Mutational analysis of a minibinder against an ArsR-type protein

The target is an HTH arsR-type domain-containing protein from Methanobacterium.

Target sequence: MKIDEIKNCCNIELDEISRLKKLLSNSYDELEFNKKTEIFKAISDPTRLQILSLLTLRDLYVCEIMAVLDKPQSTISHHLNVLKNAGFIEGHKEGIWTLYGLKNPEILILIDKLCDPIQ

Starting binder sequence: SKLDRLRRELKRAYFSMEANENAFKREVKEAKGEKDYKRIKRDYDGYAGQDQRAAAKLKREIAEELQ

The predicted pose of the binder on its target:
Amino acid sequence: MKIDEIKNCCNIELDEISRLKKLLSNSYDELEFNKKTEIFKAISDPTRLQILSLLTLRDLYVCEIMAVLDKPQSTISHHLNVLKNAGFIEGHKEGIWTLYGLKNPEILILIDKLCDPIQ
Amino acid sequence: SKLDRLRRELKRAYFSMEANENAFKREVKEAKGEKDYKRIKRDYDGYAGQDQRAAAKLKREIAEELQ
Repeated sequence: MKIDEIKNCCNIELDEISRLKKLLSNSYDELEFNKKTEIFKAISDPTRLQILSLLTLRDLYVCEIMAVLDKPQSTISHHLNVLKNAGFIEGHKEGIWTLYGLKNPEILILIDKLCDPIQ
Repeated sequence: SKLDRLRRELKRAYFSMEANENAFKREVKEAKGEKDYKRIKRDYDGYAGQDQRAAAKLKREIAEELQ
């Protein structure tokens, strides 16, 4: 194999890397990747998955979630804020209380599909 | 009715107080030193105070509705 042929092969690879860099820059927004990462981080906690599971049954007040999970209010409120900020749940005011529910009722089905890819 | 709603909210405040007290008792049993206990106590006192104030407000509103 001639040196020029090796250089041409390497130049083709460098052109392909440059093209892939352009595709990544044009097709994938770093902000959108970071947003997706924060969404997955929000459900990377067993307590937050338990909260989502409870909310598939019905909308719940903070005190009800506390009682079921035997967790302090500061802990439950923190988890609810994380889930709310990531877009998994929403709160609705009823007097002085907030009733929490799922934004997407099918979210647990989607999570289960991600977690059972091989059978 | 408004009175029924206020009574339900008052019951919810007492339920929240009970949930907070139960969580406090369990957390104290698992506390790992004085610093941890002080944090647990501070959080409980804050939430218990919120529920007490909410219950007091609801009791006044119920009394006004019954006049």

Every structure and binding effect described here is predicted by computation rather than measured.

1. The first candidate carries E9F, R12N, A19W and N20L. In the starting binder, E9 and R12 touch target W97, R12 also touches target Y61, A19 and N20 meet target M66, and N20 hydrogen-bonds to target Q73. The set is predicted to diminish binding sharply, leaving the starting design as the incumbent. No reliable pose emerges to show why.

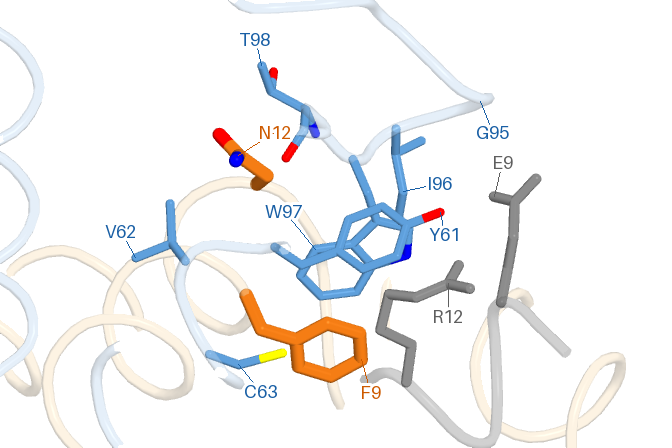
E9F and R12N are overlaid on the starting pose near target Y61 and W97, with old side chains gray, new ones orange and target residues blue. In every panel, a dashed line is a polar contact in that particular model; the text goes by what most predictions agree on, which may be fewer bonds.

2. R12Q, F15Y, A54L and L58A come next. Binder R12 rests on target Y61 and W97, F15 covers target C63, E64 and A67, and A54 and L58 graze target I96. These mutations are expected to hurt badly. The binder cannot be placed with confidence, so the cause stays open.

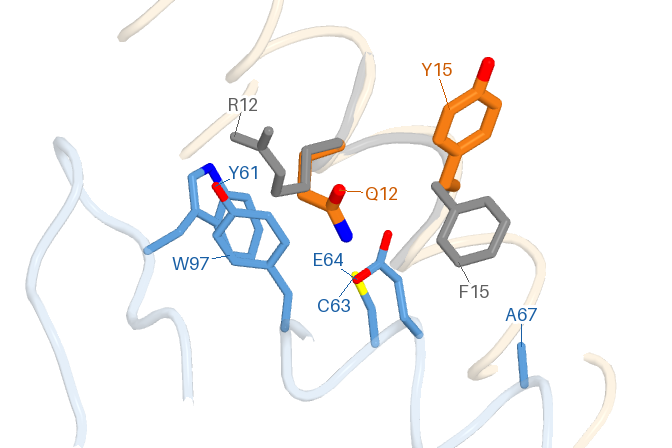
F15Y and R12Q are overlaid on the starting pose near target Y61, C63, E64 and W97.

3. E9Q, N20H, A23S and A54E replace residues touching, respectively, target W97, M66 and Q73, P72, and (faintly) I96. By the model, this candidate is far less likely to bind. It yields no dependable contacts to interpret.

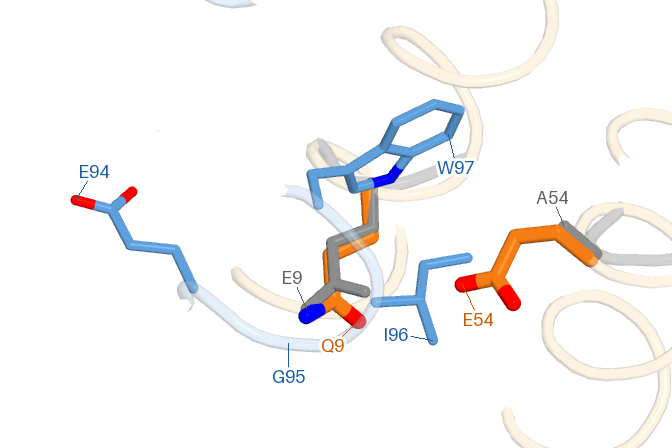
E9Q and A54E are overlaid on the starting pose near target I96 and W97.

4. E9D, R12N, F15L and L58E alter both helices. The first two sites adjoin target W97, F15 lies over target C63, E64 and A67, and L58 brushes target I96. The combination is predicted to be severely damaging. Its pose is uncertain, though smaller side chains at binder positions 12 and 15 may cover too little surface.

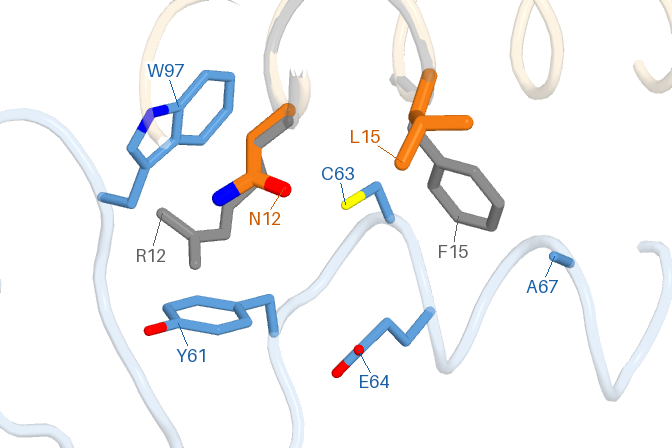
F15L and R12N are overlaid on the starting pose near target Y61, C63, A67 and W97.

5. E9D shortens an acid lying against target W97, and N20H replaces the amide that meets target M66 and hydrogen-bonds to target Q73. The pair is predicted to boost binding, and both mutations enter the incumbent. Binder H20 keeps those contacts and adds packing against target Q73, perhaps because its ring offers more surface while remaining polar. Binder D9 now only grazes target W97, which leaves binder S16 but gains a hydrogen bond from binder D51 and contact with binder A54. Binder Y47 loses target S74. Neither mutation can be credited alone.

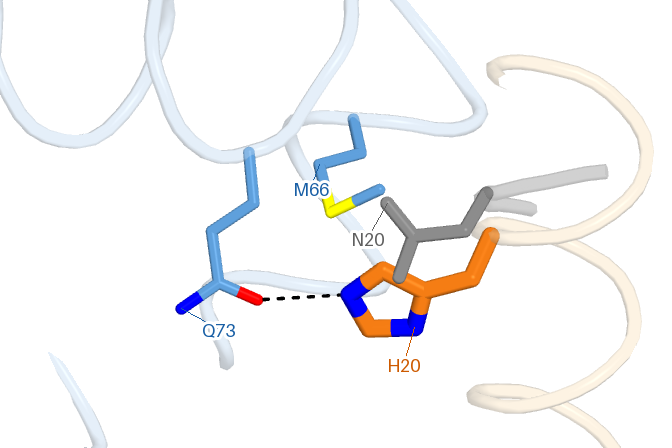
N20H is shown with target M66 and Q73.

6. R5Q changes a residue with no stable target partner, while A23W enlarges one that touches target P72. Together they are expected to hurt greatly. No trustworthy pose results; the bulky indole may be hard to accommodate in this background.

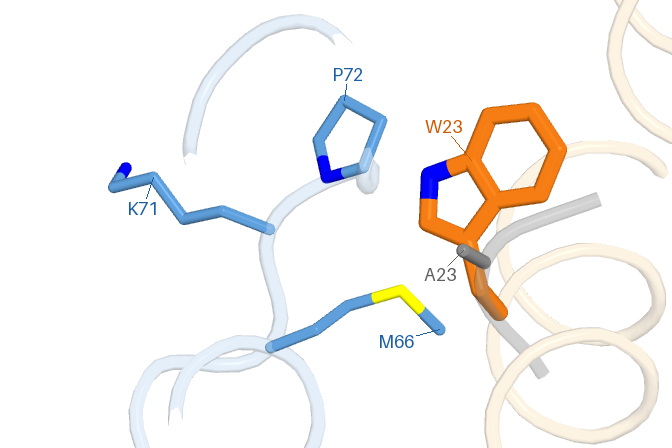
A23W is shown with target M66, K71 and P72.

7. This candidate combines F15L, R26V, E27K and Y47W. Binder F15 covers the patch around target C63, R26 forms a salt bridge with target D70, E27 touches target P72, and Y47 meets target Q73. Binding is predicted to diminish steeply. The pose is unresolved, but losing both the phenyl ring and the salt bridge is a plausible cost.

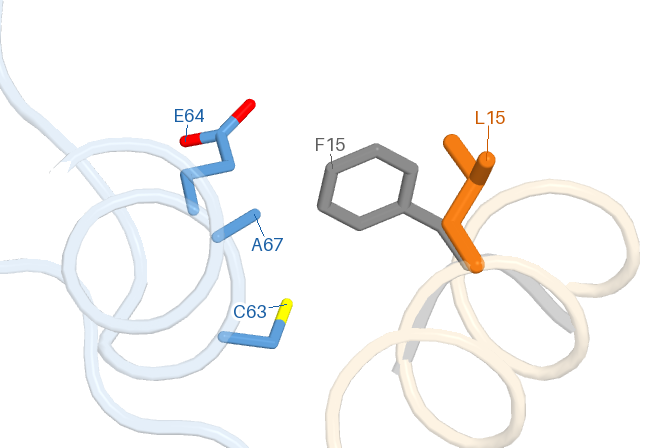
F15L is overlaid on the incumbent's pose near target C63, E64 and A67.

8. R26K alters the salt-bridge partner of target D70, and D51S replaces the acid hydrogen-bonded to target W97. The candidate is less likely to bind, by the model. Binder K26 preserves the bridge, but target W97 scarcely reaches binder S51 and parts from binder A54. Although binder S16 and Y47 regain their earlier contacts, these may not repay the lost hydrogen bond.

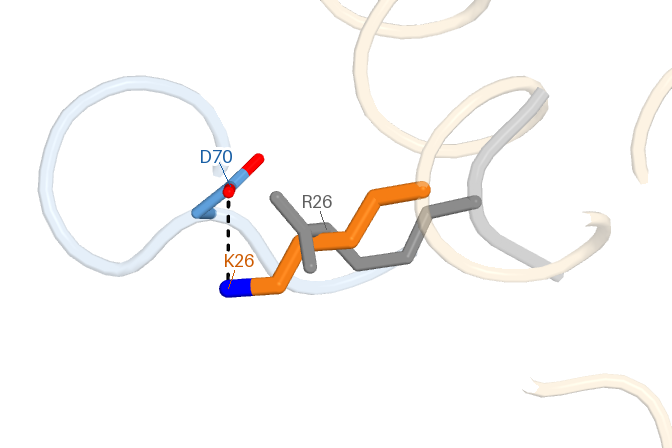
R26K is shown with target D70.

9. A19L enlarges a residue that skims target C63 and M66, and E27D shortens one resting on target P72. The pair is predicted to be highly damaging. There is no reliable pose, though leucine may need more room than binder position 19 offers.

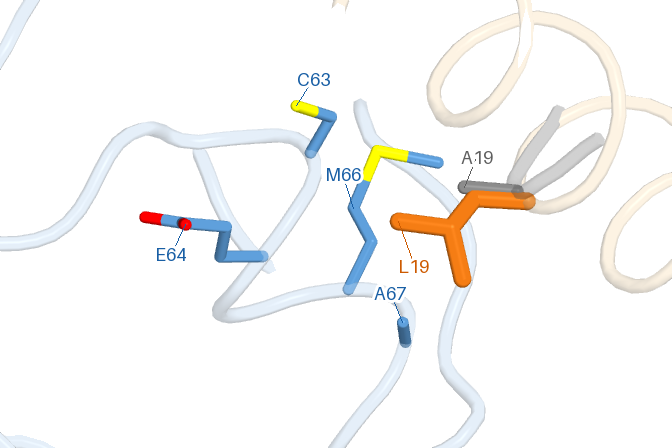
A19L is overlaid on the incumbent's pose near target C63 and M66.

10. F15Y adds a hydroxyl to the ring over target C63, E64 and A67, while Y47S removes the ring against target Q73. This is expected to hurt severely. With the placement uncertain, a poorly accommodated hydroxyl and lost aromatic packing both remain possible causes.

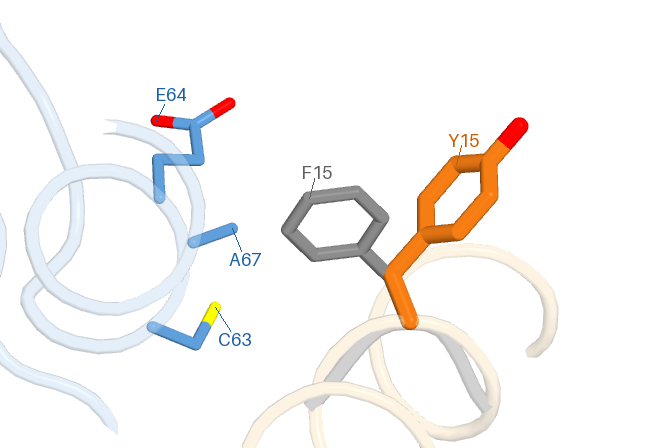
F15Y is overlaid on the incumbent's pose near target C63, E64 and A67.

11. A13L, F15L, A19W and E27V all lie on the binder's first helix. A13 touches target W97, F15 and (lightly) A19 meet the patch around target C63, and E27 touches target P72. By the model, binding becomes much less likely. No convincing pose forms, possibly because enlarging two alanines holds the helix away from the target.

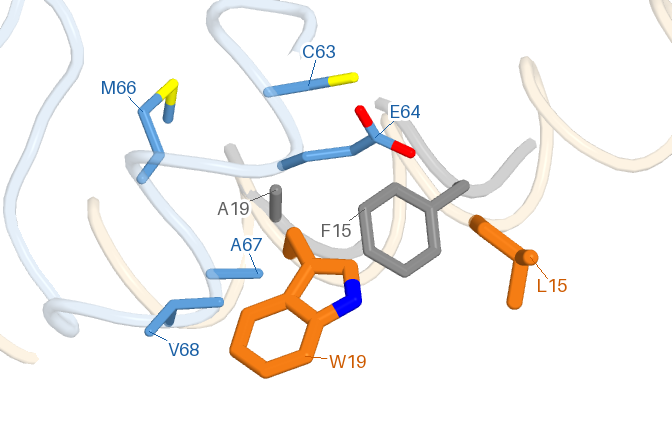
A19W and F15L are overlaid on the incumbent's pose near target C63, M66 and A67.

12. R12V, A13Q, E27D and A54M follow. Binder R12 hydrogen-bonds to target Y61 and, like A13 and A54, touches target W97, while E27 meets target P72. The set is predicted to diminish binding. Binder V12 contacts both target rings, Q13 stays on target W97, M54 shifts to target I96, and D27 nearly loses target P72. Binder D9 gains hydrogen bonds to target I96 and W97, which may not offset those lost at binder positions 12 and 51.

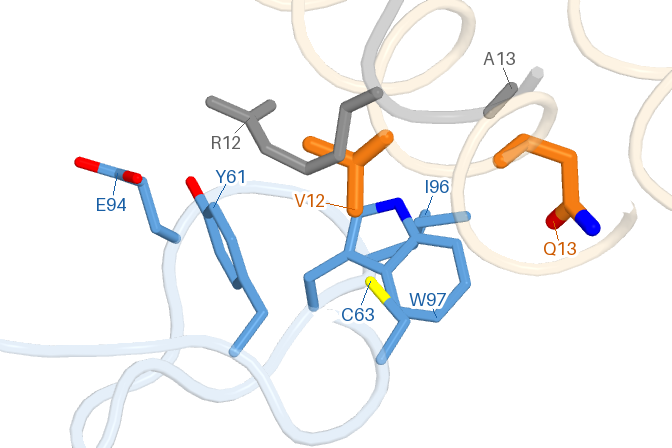
R12V and A13Q are shown with target Y61, I96 and W97.

13. R5Q, R12I, A23W and D43E are applied together. Binder R5 and D43 lack stable target contacts, R12 engages target Y61 and W97, and A23 touches target P72. The set is predicted to be strongly advantageous, and all four mutations join the incumbent. Binder Q5 reaches target G95, I12 lies against both target rings, and W23 spans target M66, K71 and P72. Binder E43 touches target P72 and hydrogen-bonds to the backbone of target Q73 and S74 and to the S74 side chain, probably helped by its extra methylene. Binder D9 gains target G95 and I96, while binder E27, D51 and A54 lose contacts. Since R5Q and A23W alone fare badly in candidate 6, the gain appears to require R12I, D43E or both.

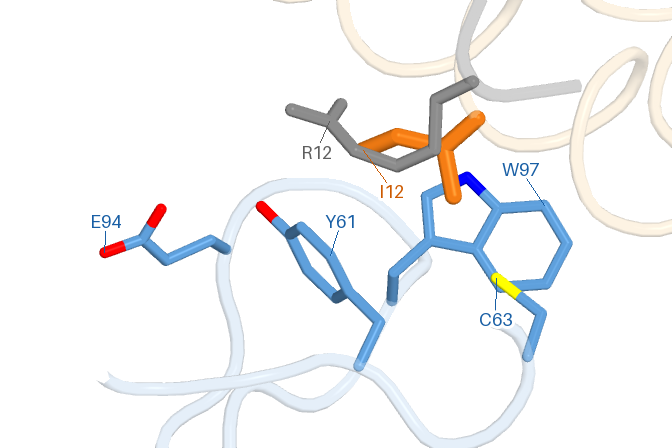
R12I is shown with target Y61 and W97.

14. D9P and E43P replace two acids: binder D9 hydrogen-bonds to target I96 and W97, and E43 to target Q73 and S74. The mutations are expected to hurt greatly. Binder P9 only brushes target W97, and P43 has no lasting contact. New hydrogen bonds from binder R8 and D51 apparently cannot compensate, and proline may also distort both helices.

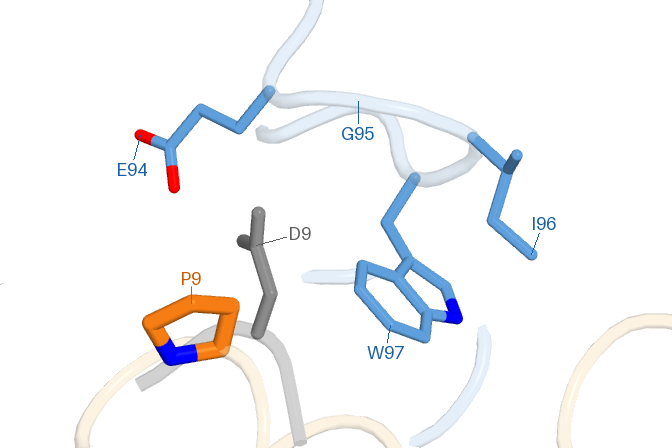
D9P is shown with target G95, I96 and W97.

15. D9F, F15R, E43Y and Y47H span the interface. Binder D9 adjoins target G95 to W97, F15 covers target C63, E64 and A67, and E43 and Y47 meet target Q73 and S74. Binding is predicted to diminish sharply. Binder F9 touches target E94 and W97 without hydrogen bonds, and R15 trades packing for a salt bridge to target E64. Binder Y43 keeps the backbone bonds but loses the side-chain bond to target S74, which binder H47 no longer touches. The new contacts seem poor substitutes for the old.

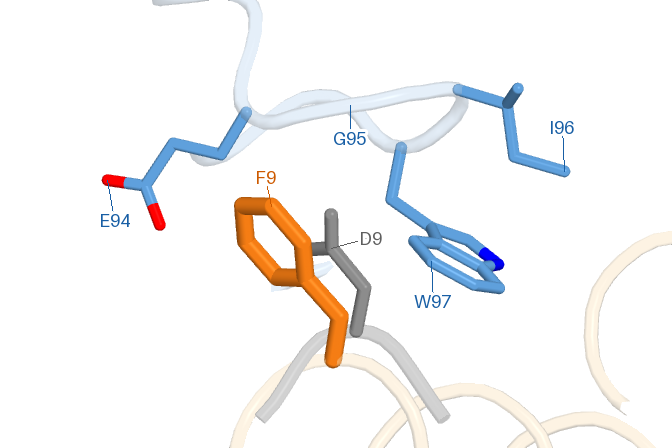
D9F is shown with target E94, I96 and W97.

16. D9L removes the carboxylate bonded to the backbone of target I96, and S16N enlarges a residue against target C63. The model makes this candidate far less likely to bind. Its pose is unreliable, but leucine's inability to accept that hydrogen bond may contribute.

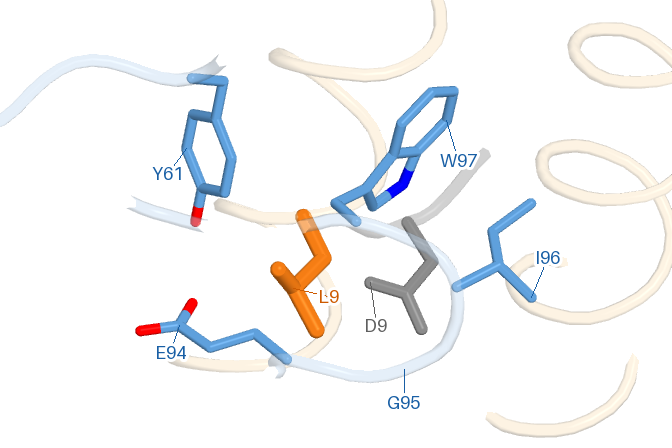
D9L is shown with target G95, I96 and W97.

17. E43Q neutralizes the acid bonded to target Q73 and S74, while L58Q changes a residue grazing target I96. The pair is predicted to be very damaging. Binder Q43 loses all of the acid's hydrogen bonds, although binder Q58 settles on target I96 and binder Y47 bonds to the backbone of target S74. This suggests that the site prefers a charged acceptor, though losing the leucine could also weaken the binder's fold.

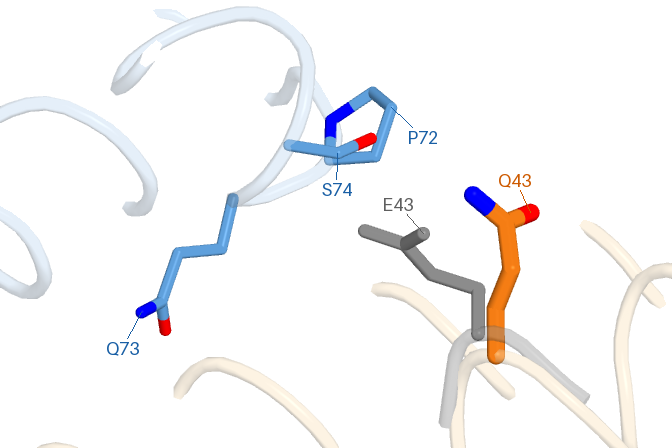
E43Q is shown with target P72, Q73 and S74.

18. Q5E and A13D introduce acids at positions touching target G95 and W97, respectively. They are expected to hurt badly. No dependable pose emerges; burying a charge against the target's indole is one possible penalty.

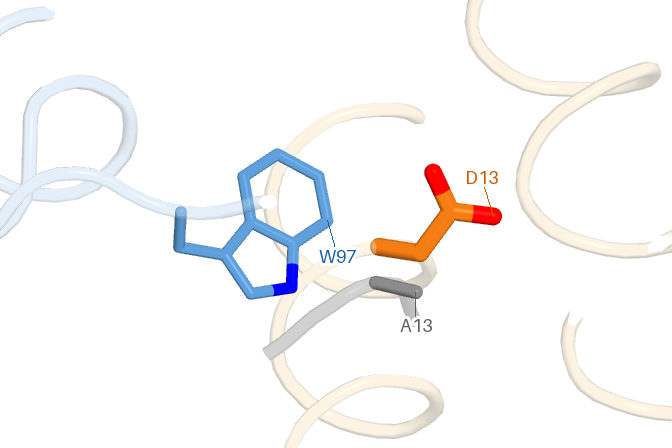
A13D is shown with target W97.

19. D9R reverses the charge beside target G95, I96 and W97, and A19E replaces a residue skimming target C63, M66 and A67. The result is predicted to diminish binding greatly. The binder cannot be placed reliably, perhaps because arginine cannot replace aspartate as an acceptor or because glutamate crowds the target helix.

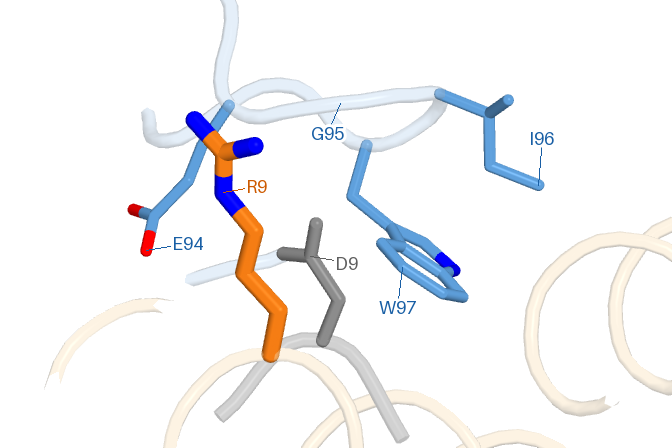
D9R is shown with target G95, I96 and W97.

Candidate 13 is the best design overall and is far more likely to bind than the starting design, by the model. It carries R5Q, E9D, R12I, N20H, A23W and D43E, and its interface is predicted with confidence.

Final binder sequence: SKLDQLRRDLKIAYFSMEAHENWFKREVKEAKGEKDYKRIKREYDGYAGQDQRAAAKLKREIAEELQ

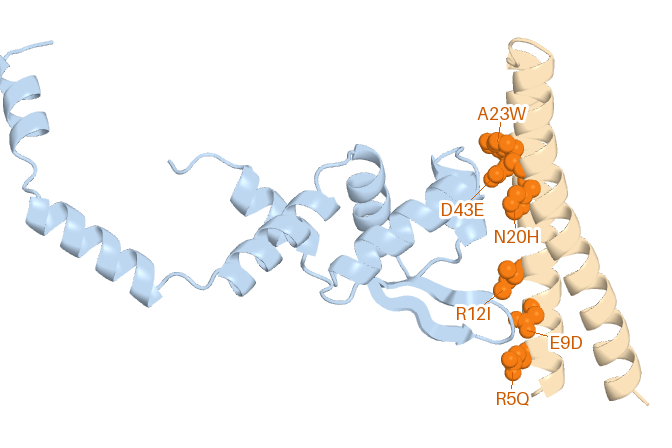
The final complex shows the target in pale blue and the binder in pale orange, with side chains that differ from the start as orange spheres.

The predictions favor a binder with two acids that accept hydrogen bonds from the target backbone: aspartate at position 9 for target I96, and glutamate at 43 for target Q73 and S74. Between them, they favor nonpolar packing, with binder I12 on target Y61 and W97, F15 on target C63, E64 and A67, and W23 on target M66, K71 and P72. That tryptophan is favored only in the company of binder I12 and E43. Polar rings at binder positions 20 and 47 meet target Q73, and a positive charge at 26 pairs with target D70.

The predictions disfavor candidates that remove either acid, replace binder F15, put proline in the helices, or place larger or charged side chains at binder A13, S16 and A19. Because the mutations come in groups, each preference at a single position remains an inference.